# Reading the interface between a nanobody and VacJ

The nanobody covered a largely acidic surface of the bacterial protein VacJ, formed from loops and helices and interspersed with hydrophobic side chains.

Target sequence: MSDYPRFTLNRGMVILRCKQPFADWLNANDPMPRNFTLAEINEEGNVFLIPSYDSPVDPVEIHQDAVKWVEKRWRMFFEHTLNDWLTDESLWPKNRTLKMFREWFVVEFNSMVWDMGNESLAVEDWDEFEEGDGLLH

Starting nanobody: QVQLQESGGGLVQPGGSLRLSCAASGFTFDLYRMSWVRQAPGEGREWVSTILASSGSTYYADSVKGRFTIARDNVKNTLYLLMDSLKSDDTAVYYCARSDGMGWGLAYWGQGTQVTVSS

Folding the sequences together gives this model.
Amino acid sequence: MSDYPRFTLNRGMVILRCKQPFADWLNANDPMPRNFTLAEINEEGNVFLIPSYDSPVDPVEIHQDAVKWVEKRWRMFFEHTLNDWLTDESLWPKNRTLKMFREWFVVEFNSMVWDMGNESLAVEDWDEFEEGDGLLH
Amino acid sequence: QVQLQESGGGLVQPGGSLRLSCAASGFTFDLYRMSWVRQAPGEGREWVSTILASSGSTYYADSVKGRFTIARDNVKNTLYLLMDSLKSDDTAVYYCARSDGMGWGLAYWGQGTQVTVSS
Repeated sequence: MSDYPRFTLNRGMVILRCKQPFADWLNANDPMPRNFTLAEINEEGNVFLIPSYDSPVDPVEIHQDAVKWVEKRWRMFFEHTLNDWLTDESLWPKNRTLKMFREWFVVEFNSMVWDMGNESLAVEDWDEFEEGDGLLH
Repeated sequence: QVQLQESGGGLVQPGGSLRLSCAASGFTFDLYRMSWVRQAPGEGREWVSTILASSGSTYYADSVKGRFTIARDNVKNTLYLLMDSLKSDDTAVYYCARSDGMGWGLAYWGQGTQVTVSS
């Protein structure tokens, strides 16, 4: 009998790492300039859970699949990351393209995600709820 | 409703010390980067310091490095700024700010606490 929970999820994990063009944009447009280095920008990042190998639509098993999955949705990932750093959309780069996305970001992928927690997962839809409450009910 | 309440400001002589506090409520404090920002009379807002959520790494503006220390207490939902070796240039209203994600997007601000450094 296991002495601790070891659950797998039907999800893979992606981290979107910023490249130098992102850092250059941020430092040029931040209304309170801080001159962050690329290393400081990438010290922490969002973990995005994406479908796994058993998904009926766009299954993801290897790194190349994850890159394709993310790039198919590149506008969403680009905007999510921009909003993390500067919420004023007037400061965002104009005329964004997939080529620009590839120049600004790199996809990191891990296929195995373990849930080691004892408590049930909870979810909240940030698009429909008040800002600042992203945790369990 | 996100609420941030700064305290601990006051009048201090050059070389003195102060500890600012920021009581946070209405959100899960542990998940957010927290920052101090200051504004001197007639000046724009100046970023002072940020503490990251998960790593706990701290960052400082060059003007305060070595003199100020940012800290957080996730049990008490409180952000701190320990200010040592204060100078007249540190005179400002100090604001506690919550990030809106992994970066700089400071969407919520407190009302501020006045720090005055004068001889």

The binder's CDR2 loop faced target Glu40, Glu43 and Glu44, its CDR3 reached target Asp84 and Trp85, and its framework covered target Met32 and Arg34. Numbering runs sequentially along each chain and follows no antibody scheme. Every structure and effect on binding came from computation, not experiment. Each variant was compared with the parent sequence, the best design up to that point.

## 1. Y59H

Under Y59H, predicted affinity for the target went up. In CDR2, Tyr59 had rested against target Glu40 and hydrogen-bonded to Glu43. Histidine bonded to both glutamates, which probably outweighed the loss of a bond between binder Ser55 and target Glu43. The edit was carried forward.

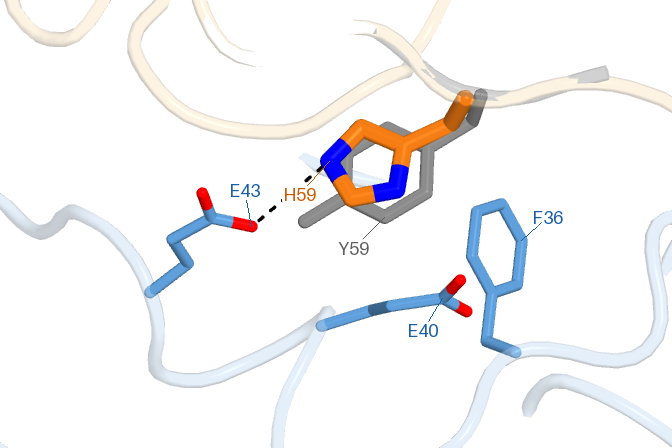
Y59H, with the old side chain gray, the new one orange, and target Phe36, Glu40 and Glu43 blue. Only one of the repeated predictions is pictured each time, with dashes for its possible hydrogen bonds; the description keeps to bonds found in a majority of the models.

## 2. S57R

S57R left the binder's modelled hold much looser than that of the parent sequence. Ser57 in CDR2 had hydrogen-bonded to target Glu43. Arginine offered a complementary charge but may have been too long; the variant could not be placed reliably and was dropped.

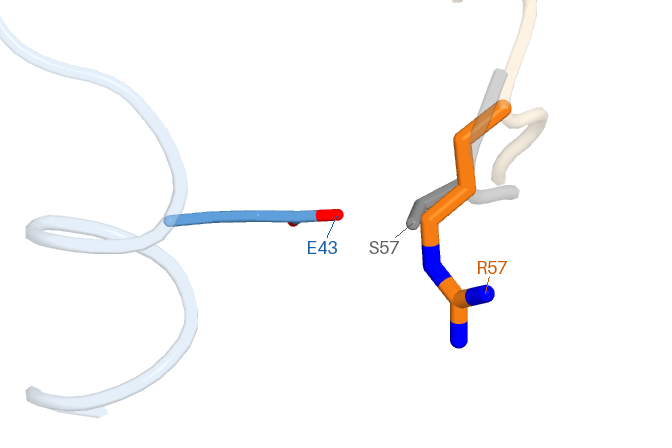
S57R beside target Glu43.

## 3. A53R

When A53R was introduced, the predicted complex was far weaker. Ala53 in CDR2 had only grazed target Glu44, and no dependable structure emerged with arginine, so contacts did not explain the loss. Alanine stayed.

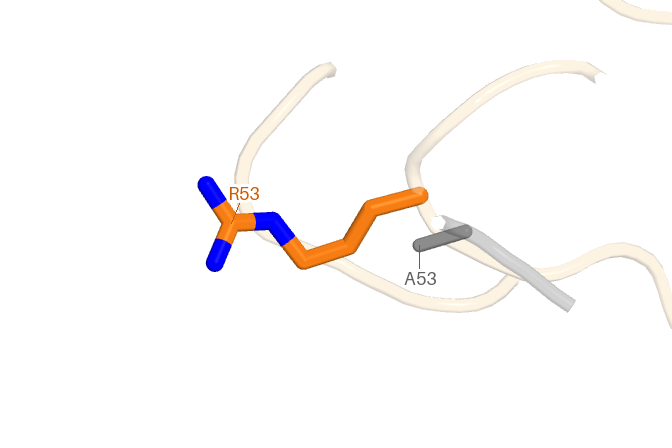
A53R, with no target residue close enough to be drawn.

## 4. S55R and D100S

Our model estimated that S55R with D100S diminished binding. Ser55 in CDR2 had hydrogen-bonded to target Glu44, while Asp100 in CDR3 had leaned on target Thr87. The new arrangement was uncertain, neither edit could be blamed alone, and both were discarded.

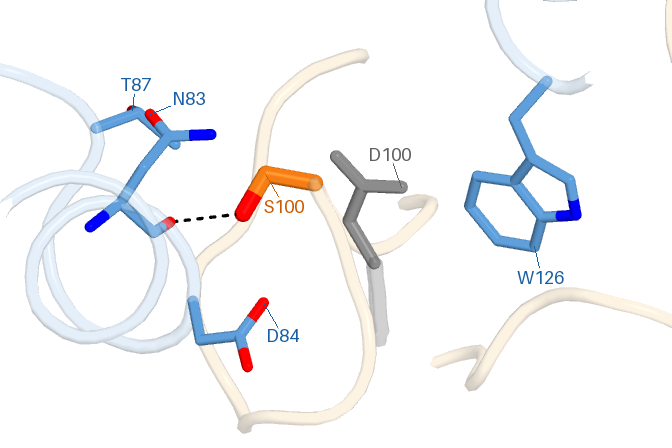
D100S among target Asn83, Asp84, Thr87 and Trp126.

## 5. W104R

Under W104R, computed affinity fell sharply. Trp104 in CDR3 had nestled against target Phe36 and Trp85, with backbone hydrogen bonds to Arg34 and Asp84. Arginine gave no trustworthy placement, plausibly because a flexible, charged chain could not replace a broad ring among aromatic neighbours. Tryptophan was retained.

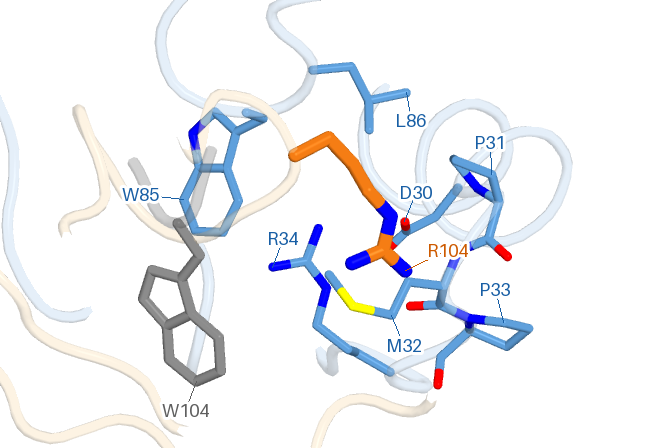
W104R laid onto the parent's pose, near target Met32, Arg34 and Trp85.

## 6. L52Y and G105R

L52Y with G105R left the predicted hold far looser. Leu52 in CDR2 had lain against target Glu43 and Glu44, and Gly105 in CDR3 had bonded backbone to backbone with target Asp84. Either larger residue might have caused crowding, but the geometry remained unresolved. Neither was kept.

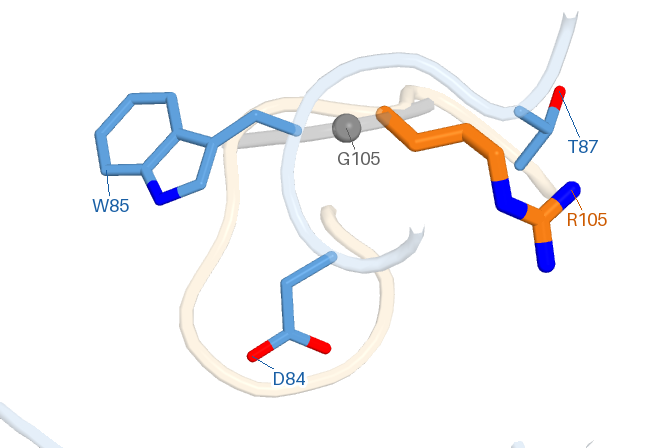
G105R near target Asp84, Trp85 and Thr87.

## 7. M102R

When M102R was introduced, the modelled complex was much weaker. Met102 in CDR3 had touched target Asn46. The variant had no convincing binding mode and was set aside; perhaps a long, charged side chain fitted poorly against this target loop.

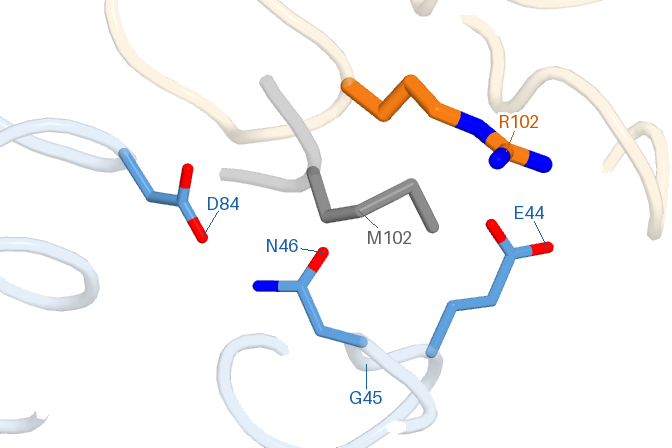
M102R laid onto the parent's pose, with target Glu44, Gly45, Asn46 and Asp84.

## 8. G103Y

Our model estimated that G103Y greatly diminished binding. Gly103 in CDR3 had brushed target Asp84 and Trp85. Tyrosine's contacts could not be established, but the loop may have needed glycine's small size or backbone freedom. Glycine remained.

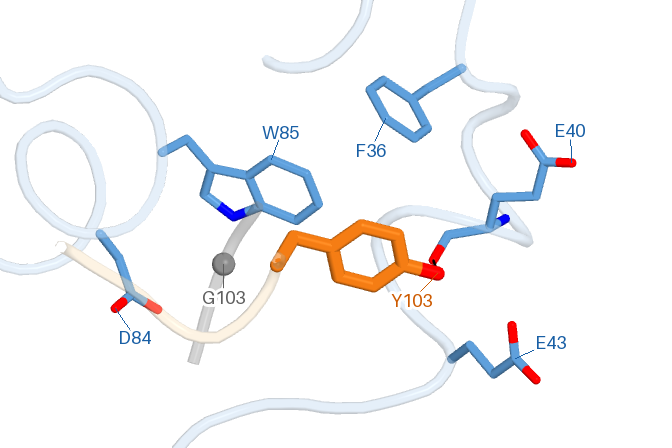
G103Y amid target Phe36, Glu40, Glu43, Asp84 and Trp85.

## 9. R33K and S57E

Under R33K and S57E, expected affinity dropped steeply. Arg33 in CDR1 had formed a salt bridge with target Glu44 and bonded to its backbone, while binder Ser57 had bonded to target Glu43. A new glutamate might have been repelled there, but with paired edits and no reliable structure the cause stayed open. Both were dropped.

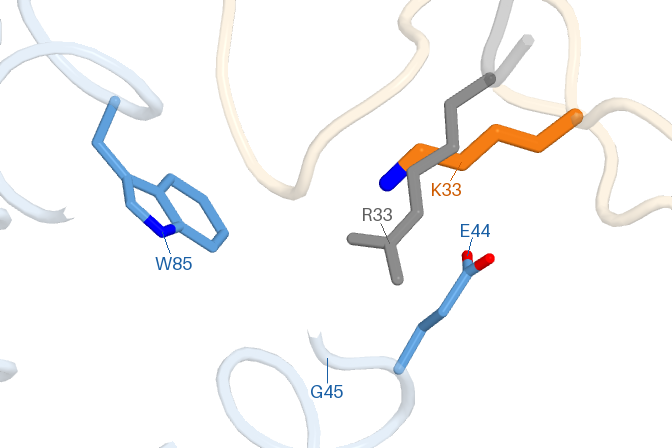
R33K near target Glu44, Gly45 and Trp85.

## 10. D100W and G105Y

D100W with G105Y left the computed hold looser. In CDR3, Trp100 kept the contact with target Thr87 and also reached Asn83, Gly134, Leu135 and Leu136, while binder Tyr105 met target Trp85 and Thr87. However, binder positions 104 and 105 both lost their backbone hydrogen bonds to target Asp84. The added packing apparently did not compensate, and the parent sequence stood.

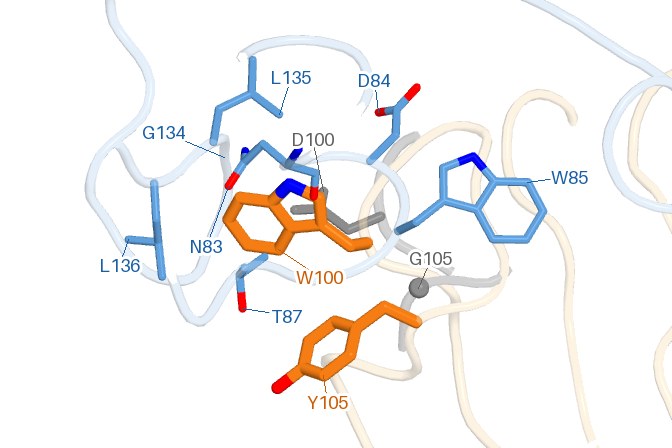
D100W and G105Y with target Asn83, Asp84, Trp85, Thr87 and Gly134 to Leu136.

## 11. D100P

When D100P was introduced, the predicted complex was far weaker. The edit replaced the CDR3 aspartate beside target Thr87 and yielded no credible placement. Proline restricts the backbone and lacks an amide hydrogen, so it may have distorted the loop. It was not kept.

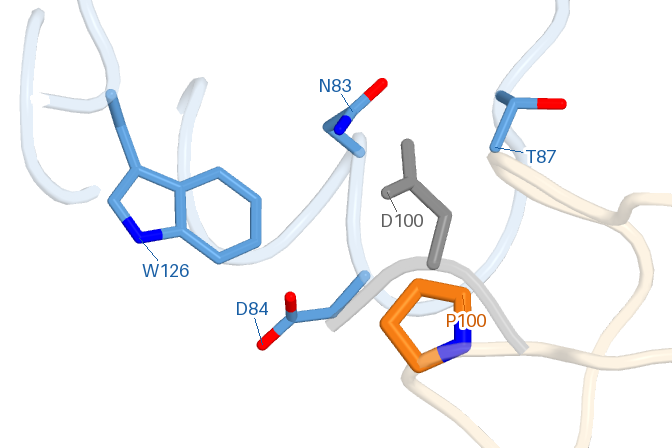
D100P laid onto the parent's pose, near target Asn83, Asp84, Thr87 and Trp126.

## 12. D100A and M102A

Our model estimated that D100A with M102A greatly boosted binding. Where binder Asp100 had pressed on target Thr87, alanine only skimmed Asn83, Thr87 and Trp126. Binder Ala102 kept methionine's contact with target Asn46, added Gly45 and made a backbone hydrogen bond to Asp84. Target Glu44 gained a backbone hydrogen bond from binder Ala53 and packed against binder Arg33 instead of Ser55.

Less bulk, or less negative charge near an acidic surface, may have let CDR3 settle better. Neither edit was tested alone, and both entered the parent sequence.

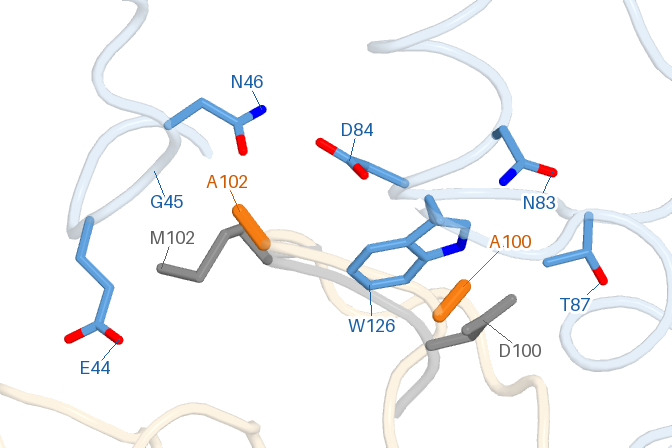
D100A and M102A with target Glu44, Gly45, Asn46, Asp84 and Thr87.

## 13. L52Y

Under L52Y alone, predicted affinity went down sharply. Like leucine, the CDR2 tyrosine lay against target Glu43 and Glu44, and it added a hydrogen bond to the backbone of target Glu40. These contacts did not account for the loss. Leucine stayed.

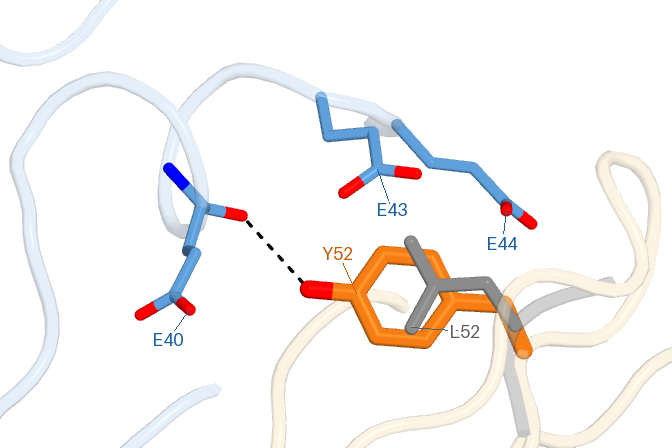
L52Y beside target Glu40, Glu43 and Glu44.

## 14. S57R

S57R, tried on the updated parent sequence, left the modelled hold looser. This time a salt bridge to target Glu43 replaced the CDR2 serine's hydrogen bond. Confining and desolvating arginine may have cost more than the charge pair returned, and serine was retained.

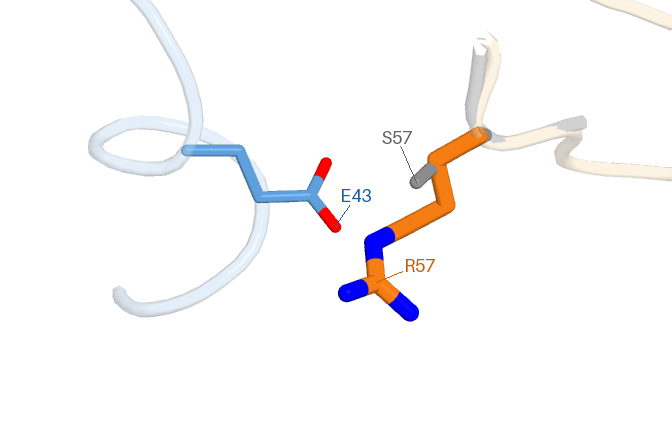
S57R with target Glu43.

## 15. R98H

When R98H was introduced, the computed complex was much weaker. Arg98, at the base of CDR3, had made glancing contact with target Trp126, and histidine found no lasting partner. So small a contact hardly explained the result; arginine, which stayed, may have supported the loop's shape.

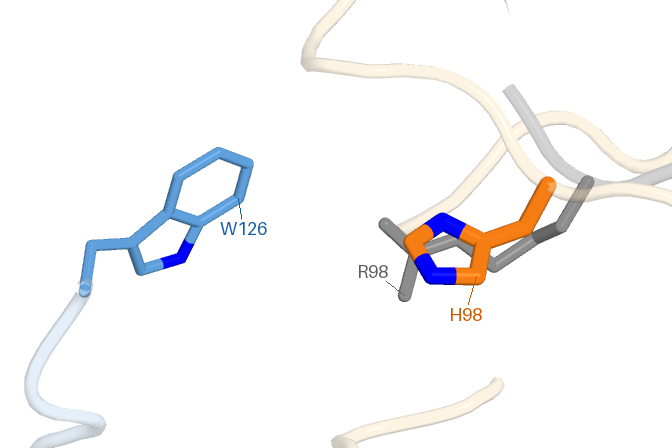
R98H near target Trp126.

## 16. S54Y and S55Y

Our model estimated that S54Y with S55Y severely diminished binding. Both CDR2 serines had held target Glu44 through backbone and side-chain hydrogen bonds. The variant could not be positioned with confidence, suggesting that this turn lacked room for one or both rings. The serines were kept.

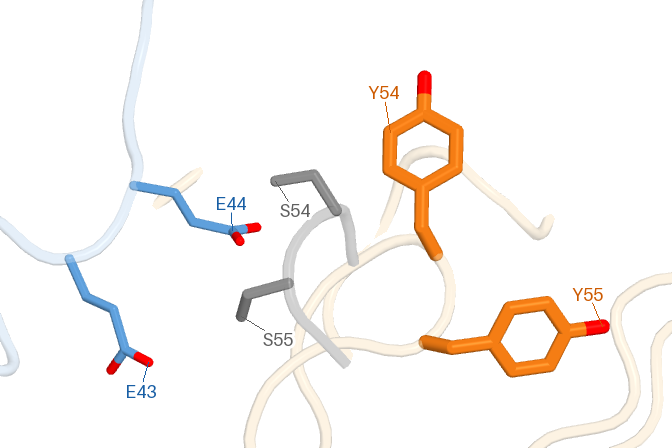
S54Y and S55Y laid onto the parent's pose, beside target Glu43 and Glu44.

## 17. S55T

Under S55T, predicted affinity held roughly steady. Threonine preserved the CDR2 serine's hydrogen bonds to target Glu44 and added packing against it. A small hydroxyl-bearing residue seemed sufficient here, and the parent sequence kept serine.

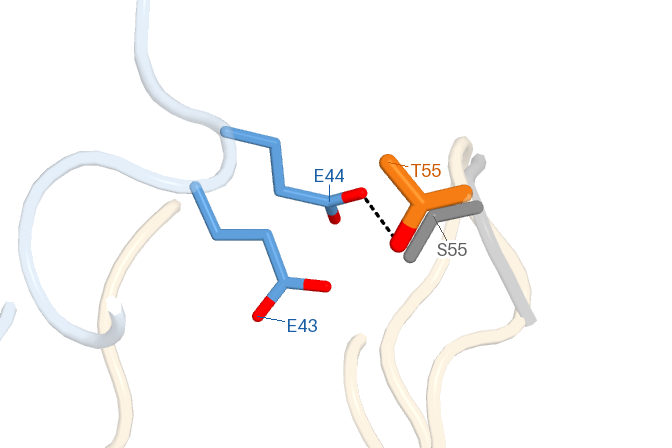
S55T beside target Glu43 and Glu44.

## 18. R33P

R33P left the modelled hold tighter. Arg33 in CDR1 gave up its salt bridge, hydrogen bond and packing with target Glu44, and proline made no persistent target contact. Binder Trp104 gained contact with target Glu40, while binder Ala102 lost its bond to target Asp84. The contacts did not readily explain the gain, though proline may have stiffened CDR1 or freed space. The edit was carried forward.

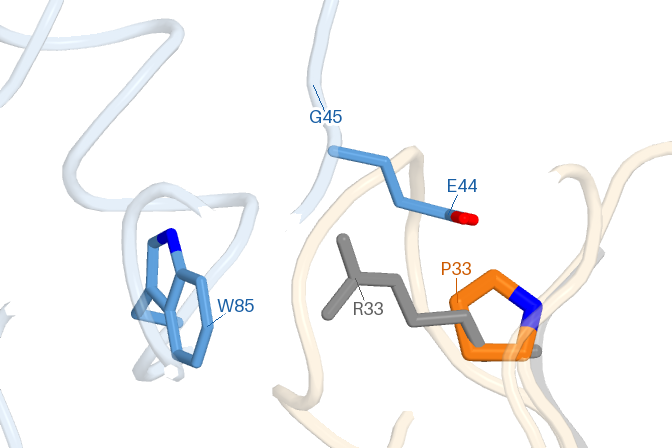
R33P near target Glu44, Gly45 and Trp85.

## What VacJ wants from a binder

The best design combined R33P, Y59H, D100A and M102A. It had a confidently modelled interface and was predicted to bind far better than the start.

Final nanobody: QVQLQESGGGLVQPGGSLRLSCAASGFTFDLYPMSWVRQAPGEGREWVSTILASSGSTHYADSVKGRFTIARDNVKNTLYLLMDSLKSDDTAVYYCARSAGAGWGLAYWGQGTQVTVSS

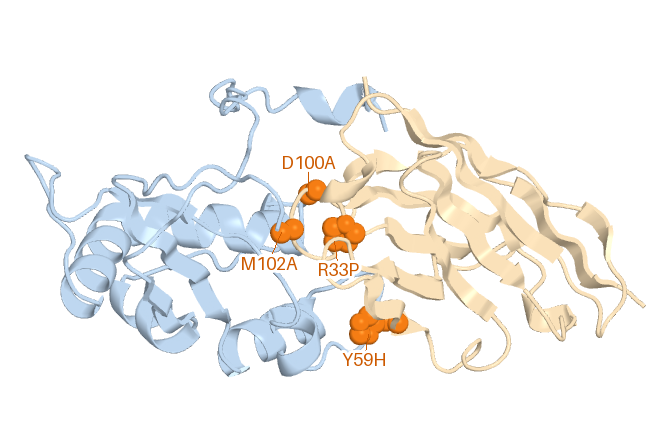
The final complex, with VacJ pale blue, the binder pale orange and side chains that differ from the start as orange spheres.

In CDR2, the predictions favored compact hydrogen-bonding residues against the target's glutamates: serine at binder positions 54 and 57, serine or threonine at 55 and histidine at 59, alongside Leu52 and Ala53. In CDR3, they favored Trp104 against target Phe36 and Trp85, surrounded by small residues: the Ala100 and Ala102 pair, Gly103 and Gly105. The backbone at binder positions 104 and 105 held target Asp84, while framework Val37 and Trp47, never varied, covered target Met32. Binder Pro33 and Arg98 were preferred despite little direct contact.

The predictions disfavored answering this acidic surface with extra arginines, since every variant that introduced one fared worse. They also went against proline at binder position 100, and against variants that put large aromatic rings in place of smaller CDR2 or CDR3 residues, even where those rings made new contacts.